# Side-chain swaps in a nanobody against a Pseudomonadota protein

The target is a Pseudomonadota protein, or possibly one domain of it, annotated as "RNA signal recognition particle 4.5S RNA".

Target sequence: MQYVDGFLAAVPTDKKQEYIEHASMAAEVFRDYGAIRLVENWGDDVPDGEVTSMPMAVQCKPGETVVMSWIIWPSKEARDAGIEAR

Starting nanobody (both chains are numbered sequentially): QVQLVESGGGLVQPGGSLRLSCAASGFRSSGQTAGWFRQDPGKEREFVAALENLSETTAYADSVKGRFTISRDNAKNTLYLQMNNPKPEDTAVYYCARGLLPHLTKSPGLWVYWGQGTQVTVSS

This is the structural model for those sequences.
């Protein structure tokens, strides 16, 4: 029944603290929209892959770190309603 | 409180140029993404362009690629859309938006802050 919006991005490694501050604000906003929580994962020991991988998917460059994030909603209906009520 | 105010809209001839501006206030940080959407009467908002703030990665809708350029001036906390060679189908209300996630998405629902819009009319 829970519904998830998932995201991948490449973020400059030396801007990790700025990213964390932005993510903290994002979590508060999405919670106000009815989300259960926002989960952020800063990449560490991420496989390079041969055919495909998370780094390939976001065209990760030297000096960037892969970030995988998701928003957890109670349901798809709650997510759609929260987004549209804005 | 966060406010986004668009300016620079108006009437433009096909093949001319126009630059839209979006002044932001009330932000404690630059956010994760900044972008432009547009809306025709009776339709949903359409993605135009986006800029990811930390990586400076840009994305454009296919219909504007090569003609429009998104940029920003950090000192003025202002986002721009340079519209070169506009066409009648670019006529729309243009909205500035800011997102809190590092993903450059075409879906307007995940963009958190919106301006009130500026009309661009490309004469036929």
């Amino acid at each position: 029944m829970q519904y998830v919006d998932g995201f991948l991005a490449a973020v400059p490694t030396d801007k990790k603290q700025e990213y964390i501050e932005h993510a903290s604000m994002a979590a508060e906003v999405f919670r106000d929209y009815g989300a259960i929580r926002l989960v952020e994962n800063w990449g560490d020991d991420v496989p390079d892959g041969e055919v495909t991988s998370m780094p390939m998917a976001v065209q990760c460059k030297p000096g960037e770190t892969v970030v995988m994030s998701w928003i957890i909603w109670p349901s798809k209906e709650a997510r759609d309603a929260g987004i549209e009520a804005r | 409180q966060v406010q986004l105010v668009e300016s620079g809209g108006g009437l433009v001839q096909p093949g001319g140029s126009l630059r839209l501006s979006c002044a932001a206030s009330g932000f404690r940080s630059s956010g994760q993404t900044a972008g432009w959407f547009r809306q025709d009467p009776g339709k949903e908002r359409e993605f135009v362009a986006a800029l990811e703030n930390l990586s400076e990665t840009t994305a454009y809708a296919d219909s504007v690629k090569g003609r429009f350029t998104i940029s920003r001036d950090n000192a003025k906390n202002t986002l721009y859309l340079q519209m070169n060679n506009p066409k009648p189908e670019d006529t729309a209300v243009y909205y500035c938006a800011r997102g809190l996630l590092p993903h450059l998405t075409k879906s307007p629902g995940l963009w958190v802050y919106w301006g009130q819009g500026t009309q661009v009319t490309v004469s036929s």

All structures were modelled, and every effect on binding was predicted from those models rather than measured.

## Round 1: Gly31→Ile

Gly31→Ile in CDR1 matched the starting design in silico and was not kept. Glycine only grazed the target's His22, and the larger isoleucine did no more.

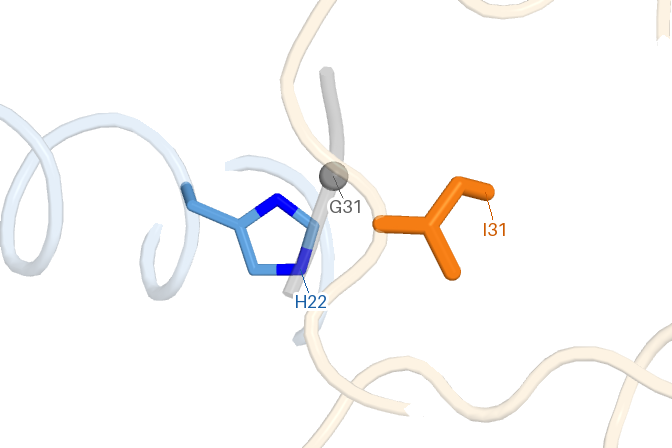
Gly31→Ile beside target His22, with the old side chain gray, the new one orange and target residues blue. These views use one predicted model apiece and draw its polar contacts as dashes; the text follows the consensus of the predictions, so the two can differ.

## Round 2: Asn53→Gly

Asn53→Gly in CDR2 made no real difference in silico, so the incumbent stood. Neither residue held a lasting contact with the target.

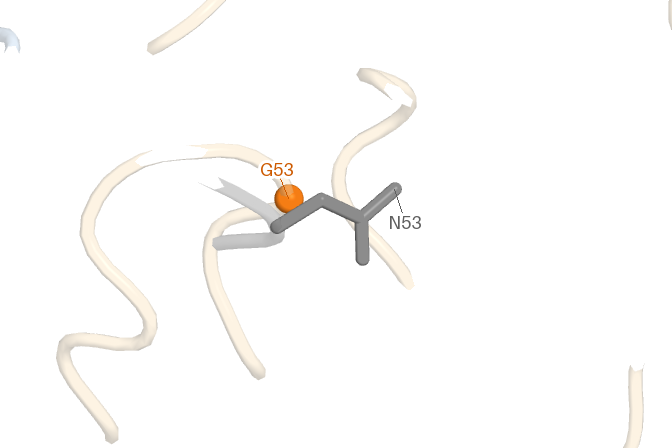
Asn53→Gly, with no target residue near enough to draw.

## Round 3: Ser29→His

With Ser29→His in CDR1, the design drew level with the incumbent in silico and was set aside. Serine had hydrogen-bonded to the target's His22, whereas histidine lay against Met25 on the same helix, apparently an even trade.

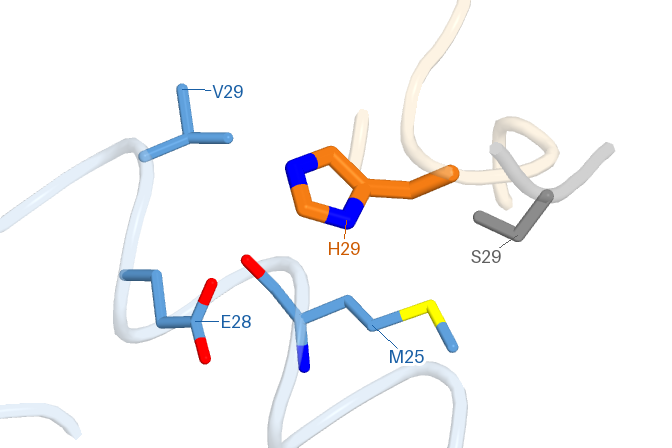
Ser29→His near target Met25, Glu28 and Val29, with the old binder laid onto the new pose.

## Round 4: Ser30→Glu/Leu100→Ile

Ser30→Glu/Leu100→Ile underperformed in silico and was dropped. Ser30 in CDR1 had brushed the target's His22, and Leu100 in CDR3 had rested on its Ala26 and Val29. The variant could not be placed reliably, so neither its contacts nor the swap responsible could be identified.

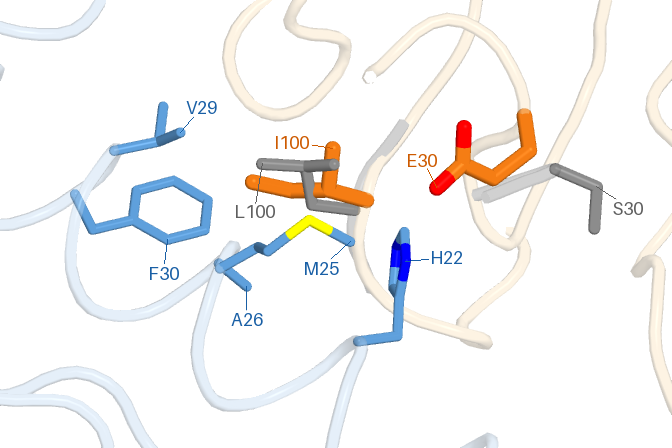
Ser30→Glu/Leu100→Ile with target His22, Met25, Ala26, Val29 and Phe30.

## Round 5: Leu110→Trp

Leu110→Trp in CDR3 outperformed the incumbent in silico and replaced it. Leucine had reached only the target's Phe7. Tryptophan kept that contact and added Asp5, Phe30, Ile71 and Ile83, probably because its broad ring could span this largely hydrophobic patch between strands and helices.

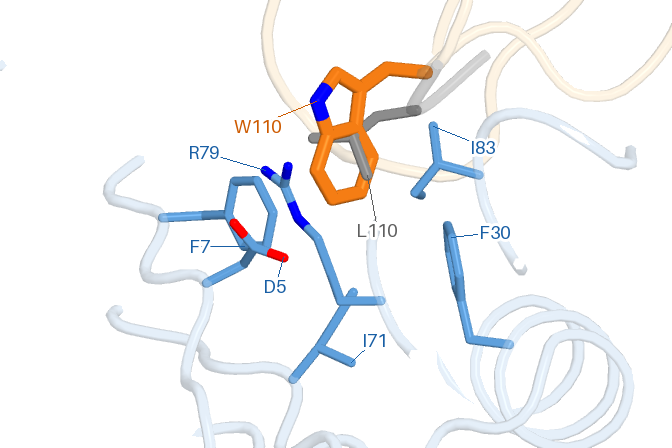
Leu110→Trp among target Asp5, Phe7, Phe30, Ile71, Arg79 and Ile83.

## Round 6: His103→Ser

His103→Ser in CDR3 left performance in silico about unchanged and was not adopted. Histidine had leaned on the target's Phe7, while serine found no stable partner. With the binder's Leu101 and Trp110 also covering Phe7, that contact may have been dispensable.

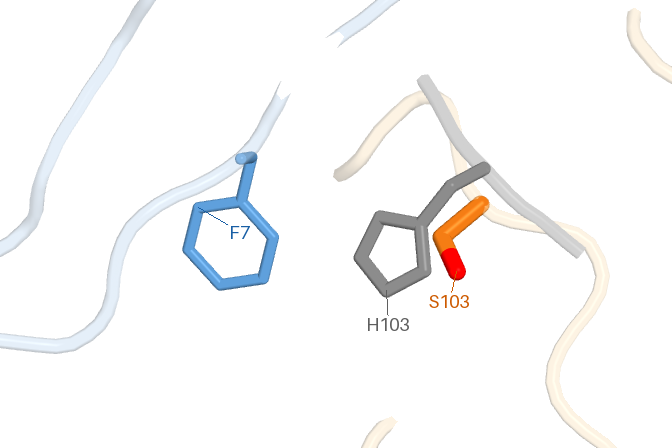
His103→Ser next to target Phe7.

## Round 7: Leu54→Ile/Pro102→Arg

The pair Leu54→Ile/Pro102→Arg underperformed in silico, leaving the incumbent in place. Leu54 in CDR2 had nestled against the target's Lys15, Glu18, Tyr19 and His22, with a backbone hydrogen bond to Lys15; isoleucine touched only Pro12. In CDR3, Arg102 kept proline's contact with target Ala9, exchanged Tyr19 for Val11 and hydrogen-bonded to the Ala10 backbone. Both positions thus let go of the helix, a plausible cost that could not be assigned to either swap alone.

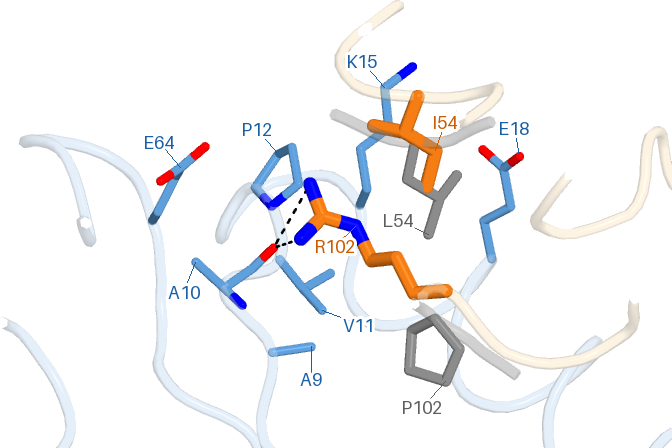
Leu54→Ile/Pro102→Arg with target Ala9 to Pro12, Lys15, Glu18 and Glu64.

## Round 8: Leu101→Ile/Gly109→Arg

Leu101→Ile/Gly109→Arg, both in CDR3, outperformed the incumbent in silico and was carried forward. Isoleucine retained leucine's contacts with the target's Phe7 and Phe30. Where glycine had skimmed target Ile83, arginine lay against it and formed a salt bridge with Asp80, though close to the like-charged Arg79. The binder's Leu100 also gained target Phe30, and Pro102 exchanged Tyr19 for Phe7. Arginine's contacts offered a tempting explanation, but neither swap was tested alone.

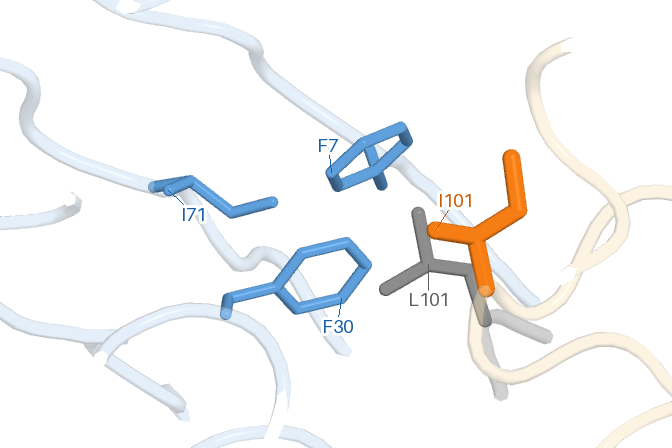
Leu101→Ile with target Phe7, Phe30 and Ile71.

## Round 9: Ser55→Pro

Ser55→Pro in CDR2 underperformed by a wide margin in silico and was discarded. Both residues touched the target's Pro12, but elsewhere the binder's Ser29 and Gly31 lost their hydrogen bonds to target His22, and Gln32 left Tyr19. New contacts from binder Phe27 to Met25 and from Leu100 to His22 evidently did not compensate. Proline's constrained backbone may have shifted how the loops met the helix.

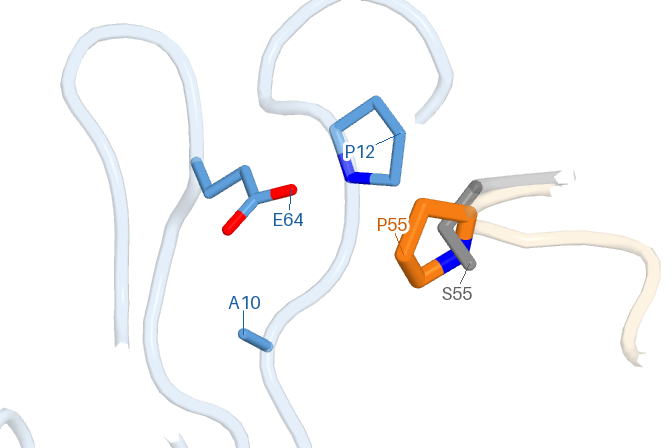
Ser55→Pro near target Ala10, Pro12 and Glu64.

## Round 10: Gln32→Phe

Gln32→Phe in CDR1 tied with the incumbent in silico, and glutamine stayed. The ring preserved glutamine's contacts with the target's Tyr19 and His22 and added Ala23. Meanwhile the binder's Ser55 slipped off target Pro12, perhaps cancelling any gain.

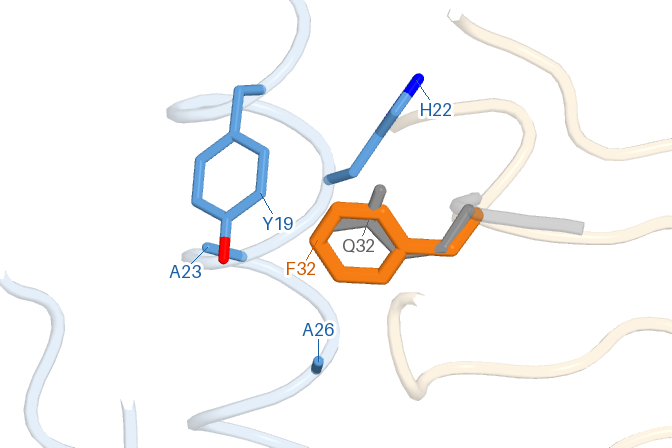
Gln32→Phe with target Tyr19, His22, Ala23 and Ala26.

## Round 11: Gly31→Ile/Gln32→Phe

Combined, Gly31→Ile/Gln32→Phe underperformed in silico and went no further. Ile31 kept the backbone hydrogen bond that glycine by then made to the target's His22, and pressed against Glu18, Tyr19 and His22. Phe32, however, held neither of glutamine's contacts. The binder's Leu54 and Leu100 found new partners, but Leu54 lost its bond to target Lys15 and Arg28 its salt bridge to target Glu28. Each swap had been neutral alone, albeit Gly31→Ile on the starting design, so two bulky neighbours may have competed for one stretch of helix.

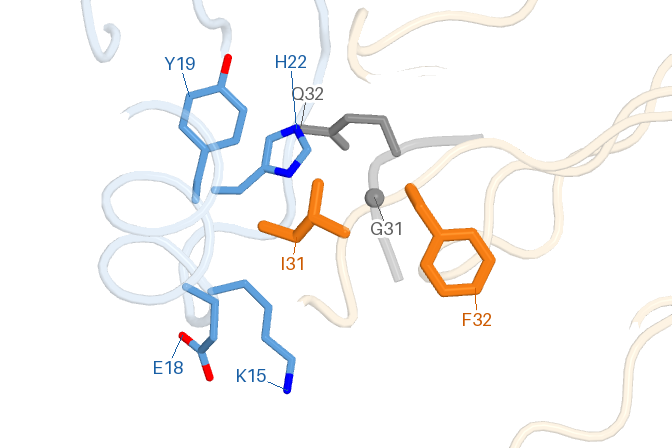
Gly31→Ile/Gln32→Phe near target Lys15, Glu18, Tyr19 and His22, with the old binder laid onto the new pose.

## Round 12: Trp110→Val

Trp110→Val underperformed heavily in silico, so tryptophan remained. The ring had covered the target's Asp5, Phe7, Phe30, Ile71 and Ile83, whereas the valine variant yielded no trustworthy pose. Together with the earlier leucine, this suggested that position 110 needed size and reach as well as hydrophobicity.

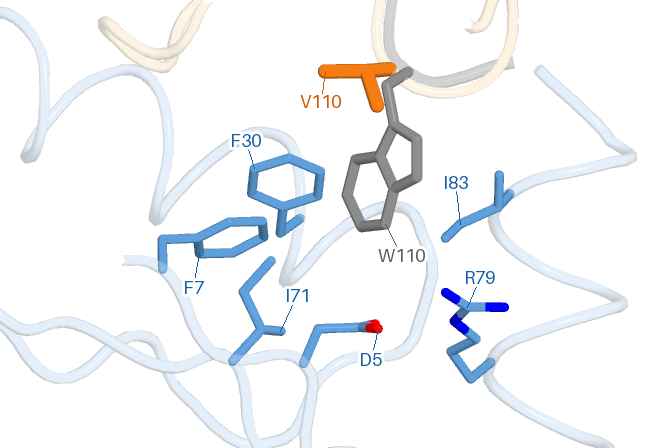
Trp110→Val among target Asp5, Phe7, Phe30, Ile71, Arg79 and Ile83, with the variant laid onto the earlier design's pose.

## Round 13: Thr57→Arg/Val112→Asp

Thr57→Arg/Val112→Asp outperformed in silico and became the incumbent. Thr57 in CDR2 had lacked a consistent partner; arginine formed a salt bridge with the target's Glu64 and a hydrogen bond to the Gln59 backbone, despite the nearby positive Lys61. In CDR3, Asp112 traded valine's contact with target Tyr33 for a salt bridge to Arg86. The binder's Arg109 gained a backbone hydrogen bond to Arg86, while Ser55 left target Pro12. Complementary charges probably helped, though the two swaps' shares were unresolved.

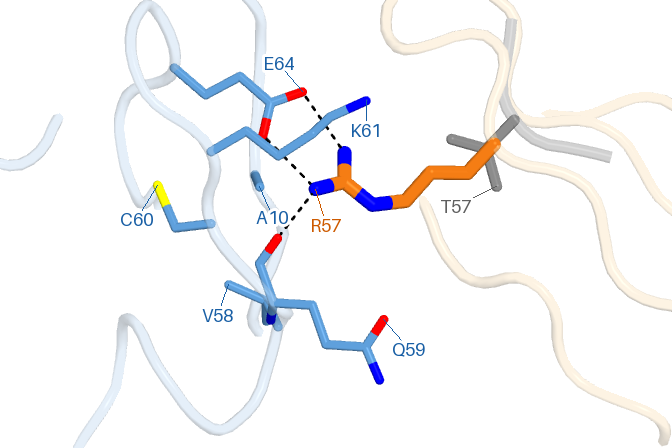
Thr57→Arg with target Ala10, Val58 to Lys61, and Glu64.

## Round 14: Arg28→Gly

Arg28→Gly in CDR1 underperformed in silico and was rejected. Arginine had lain along the target's Met25 and paired with Glu28; glycine scarcely reached Met25. The binder's Ser29, Gln32 and Leu100 each lost a helix contact too. Although Ser55 picked up target Pro12 and His103 picked up Leu8, the looser hold on the helix seemed to matter more.

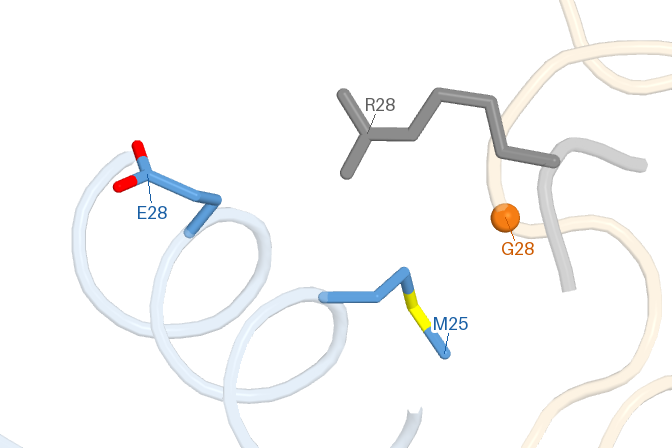
Arg28→Gly beside target Met25 and Glu28.

## Round 15: Ser29→Ile

Ser29→Ile underperformed sharply in silico, and the incumbent stood. Serine had hydrogen-bonded to the target's His22 and touched Met25, but isoleucine made no lasting contact. Binder Arg28 also came away from target Met25 and Glu28, although Gln32 picked up a hydrogen bond to His22. Histidine had given up serine's bond without penalty in round 3, so the likelier trouble was a branched, nonpolar side chain unsettling CDR1.

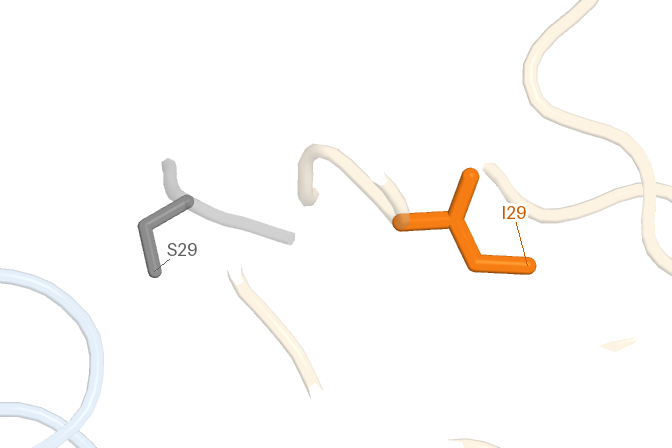
Ser29→Ile, with the old binder laid onto the new pose and no target residue near enough to draw.

## Round 16: Gln32→Phe

Tried on the current incumbent, Gln32→Phe outperformed it in silico and was kept. As in round 10, the ring added the target's Ala23 to Tyr19 and His22. This time the binder's Ser55 regained target Pro12, and Arg98 and Leu100 reached Met25, while Arg28 left Met25, Leu100 left Ala26 and Trp110 left Ile71. The background now carried Arg57 and Asp112, but the contacts did not clearly explain the different outcome.

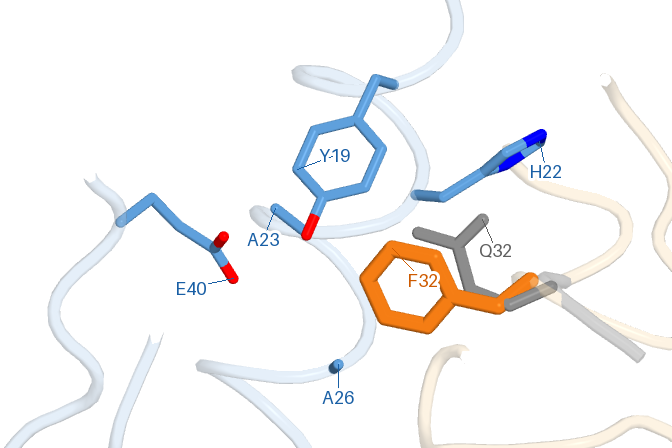
Gln32→Phe with target Tyr19, His22, Ala23, Ala26 and Glu40.

## The best design

The round 16 design was the best overall and far outperformed the start in silico, with a confidently modelled interface. It carried Gln32→Phe/Thr57→Arg/Leu101→Ile/Gly109→Arg/Leu110→Trp/Val112→Asp.

Final sequence: QVQLVESGGGLVQPGGSLRLSCAASGFRSSGFTAGWFRQDPGKEREFVAALENLSERTAYADSVKGRFTISRDNAKNTLYLQMNNPKPEDTAVYYCARGLIPHLTKSPRWWDYWGQGTQVTVSS

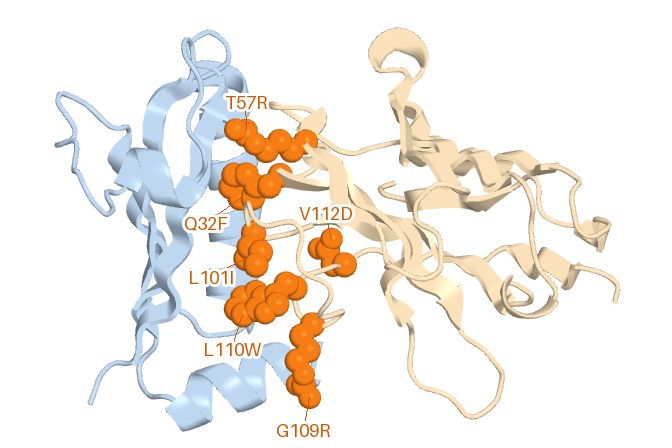
The final complex, with the target pale blue, the binder pale orange and side chains that differ from the start as orange spheres.

## What this target wants

The predictions favor hydrophobic coverage of the target's Phe7, Phe30 and Ile83 by CDR3. Tryptophan at binder position 110 has the clearest support, accompanied by aliphatic residues at 100 and 101 and proline at 102.

Along the target helix from Glu18 to Glu28, they favor binder Arg28 for its salt bridge, Ser29 and the Gly31 backbone for hydrogen bonds to His22, and Leu54 for packing. Phenylalanine at 32 can help, depending on the background.

Charged residues at binder positions 57, 109 and 112 look useful but were tested only in paired swaps. Of their salt bridges, only Arg57 to target Glu64 persisted in the final model.

The predictions argue against valine at binder position 110, proline at 55, isoleucine at 29, glycine at 28, and isoleucine at 31 beside phenylalanine at 32. The pairs Ser30→Glu/Leu100→Ile and Leu54→Ile/Pro102→Arg are also disfavored.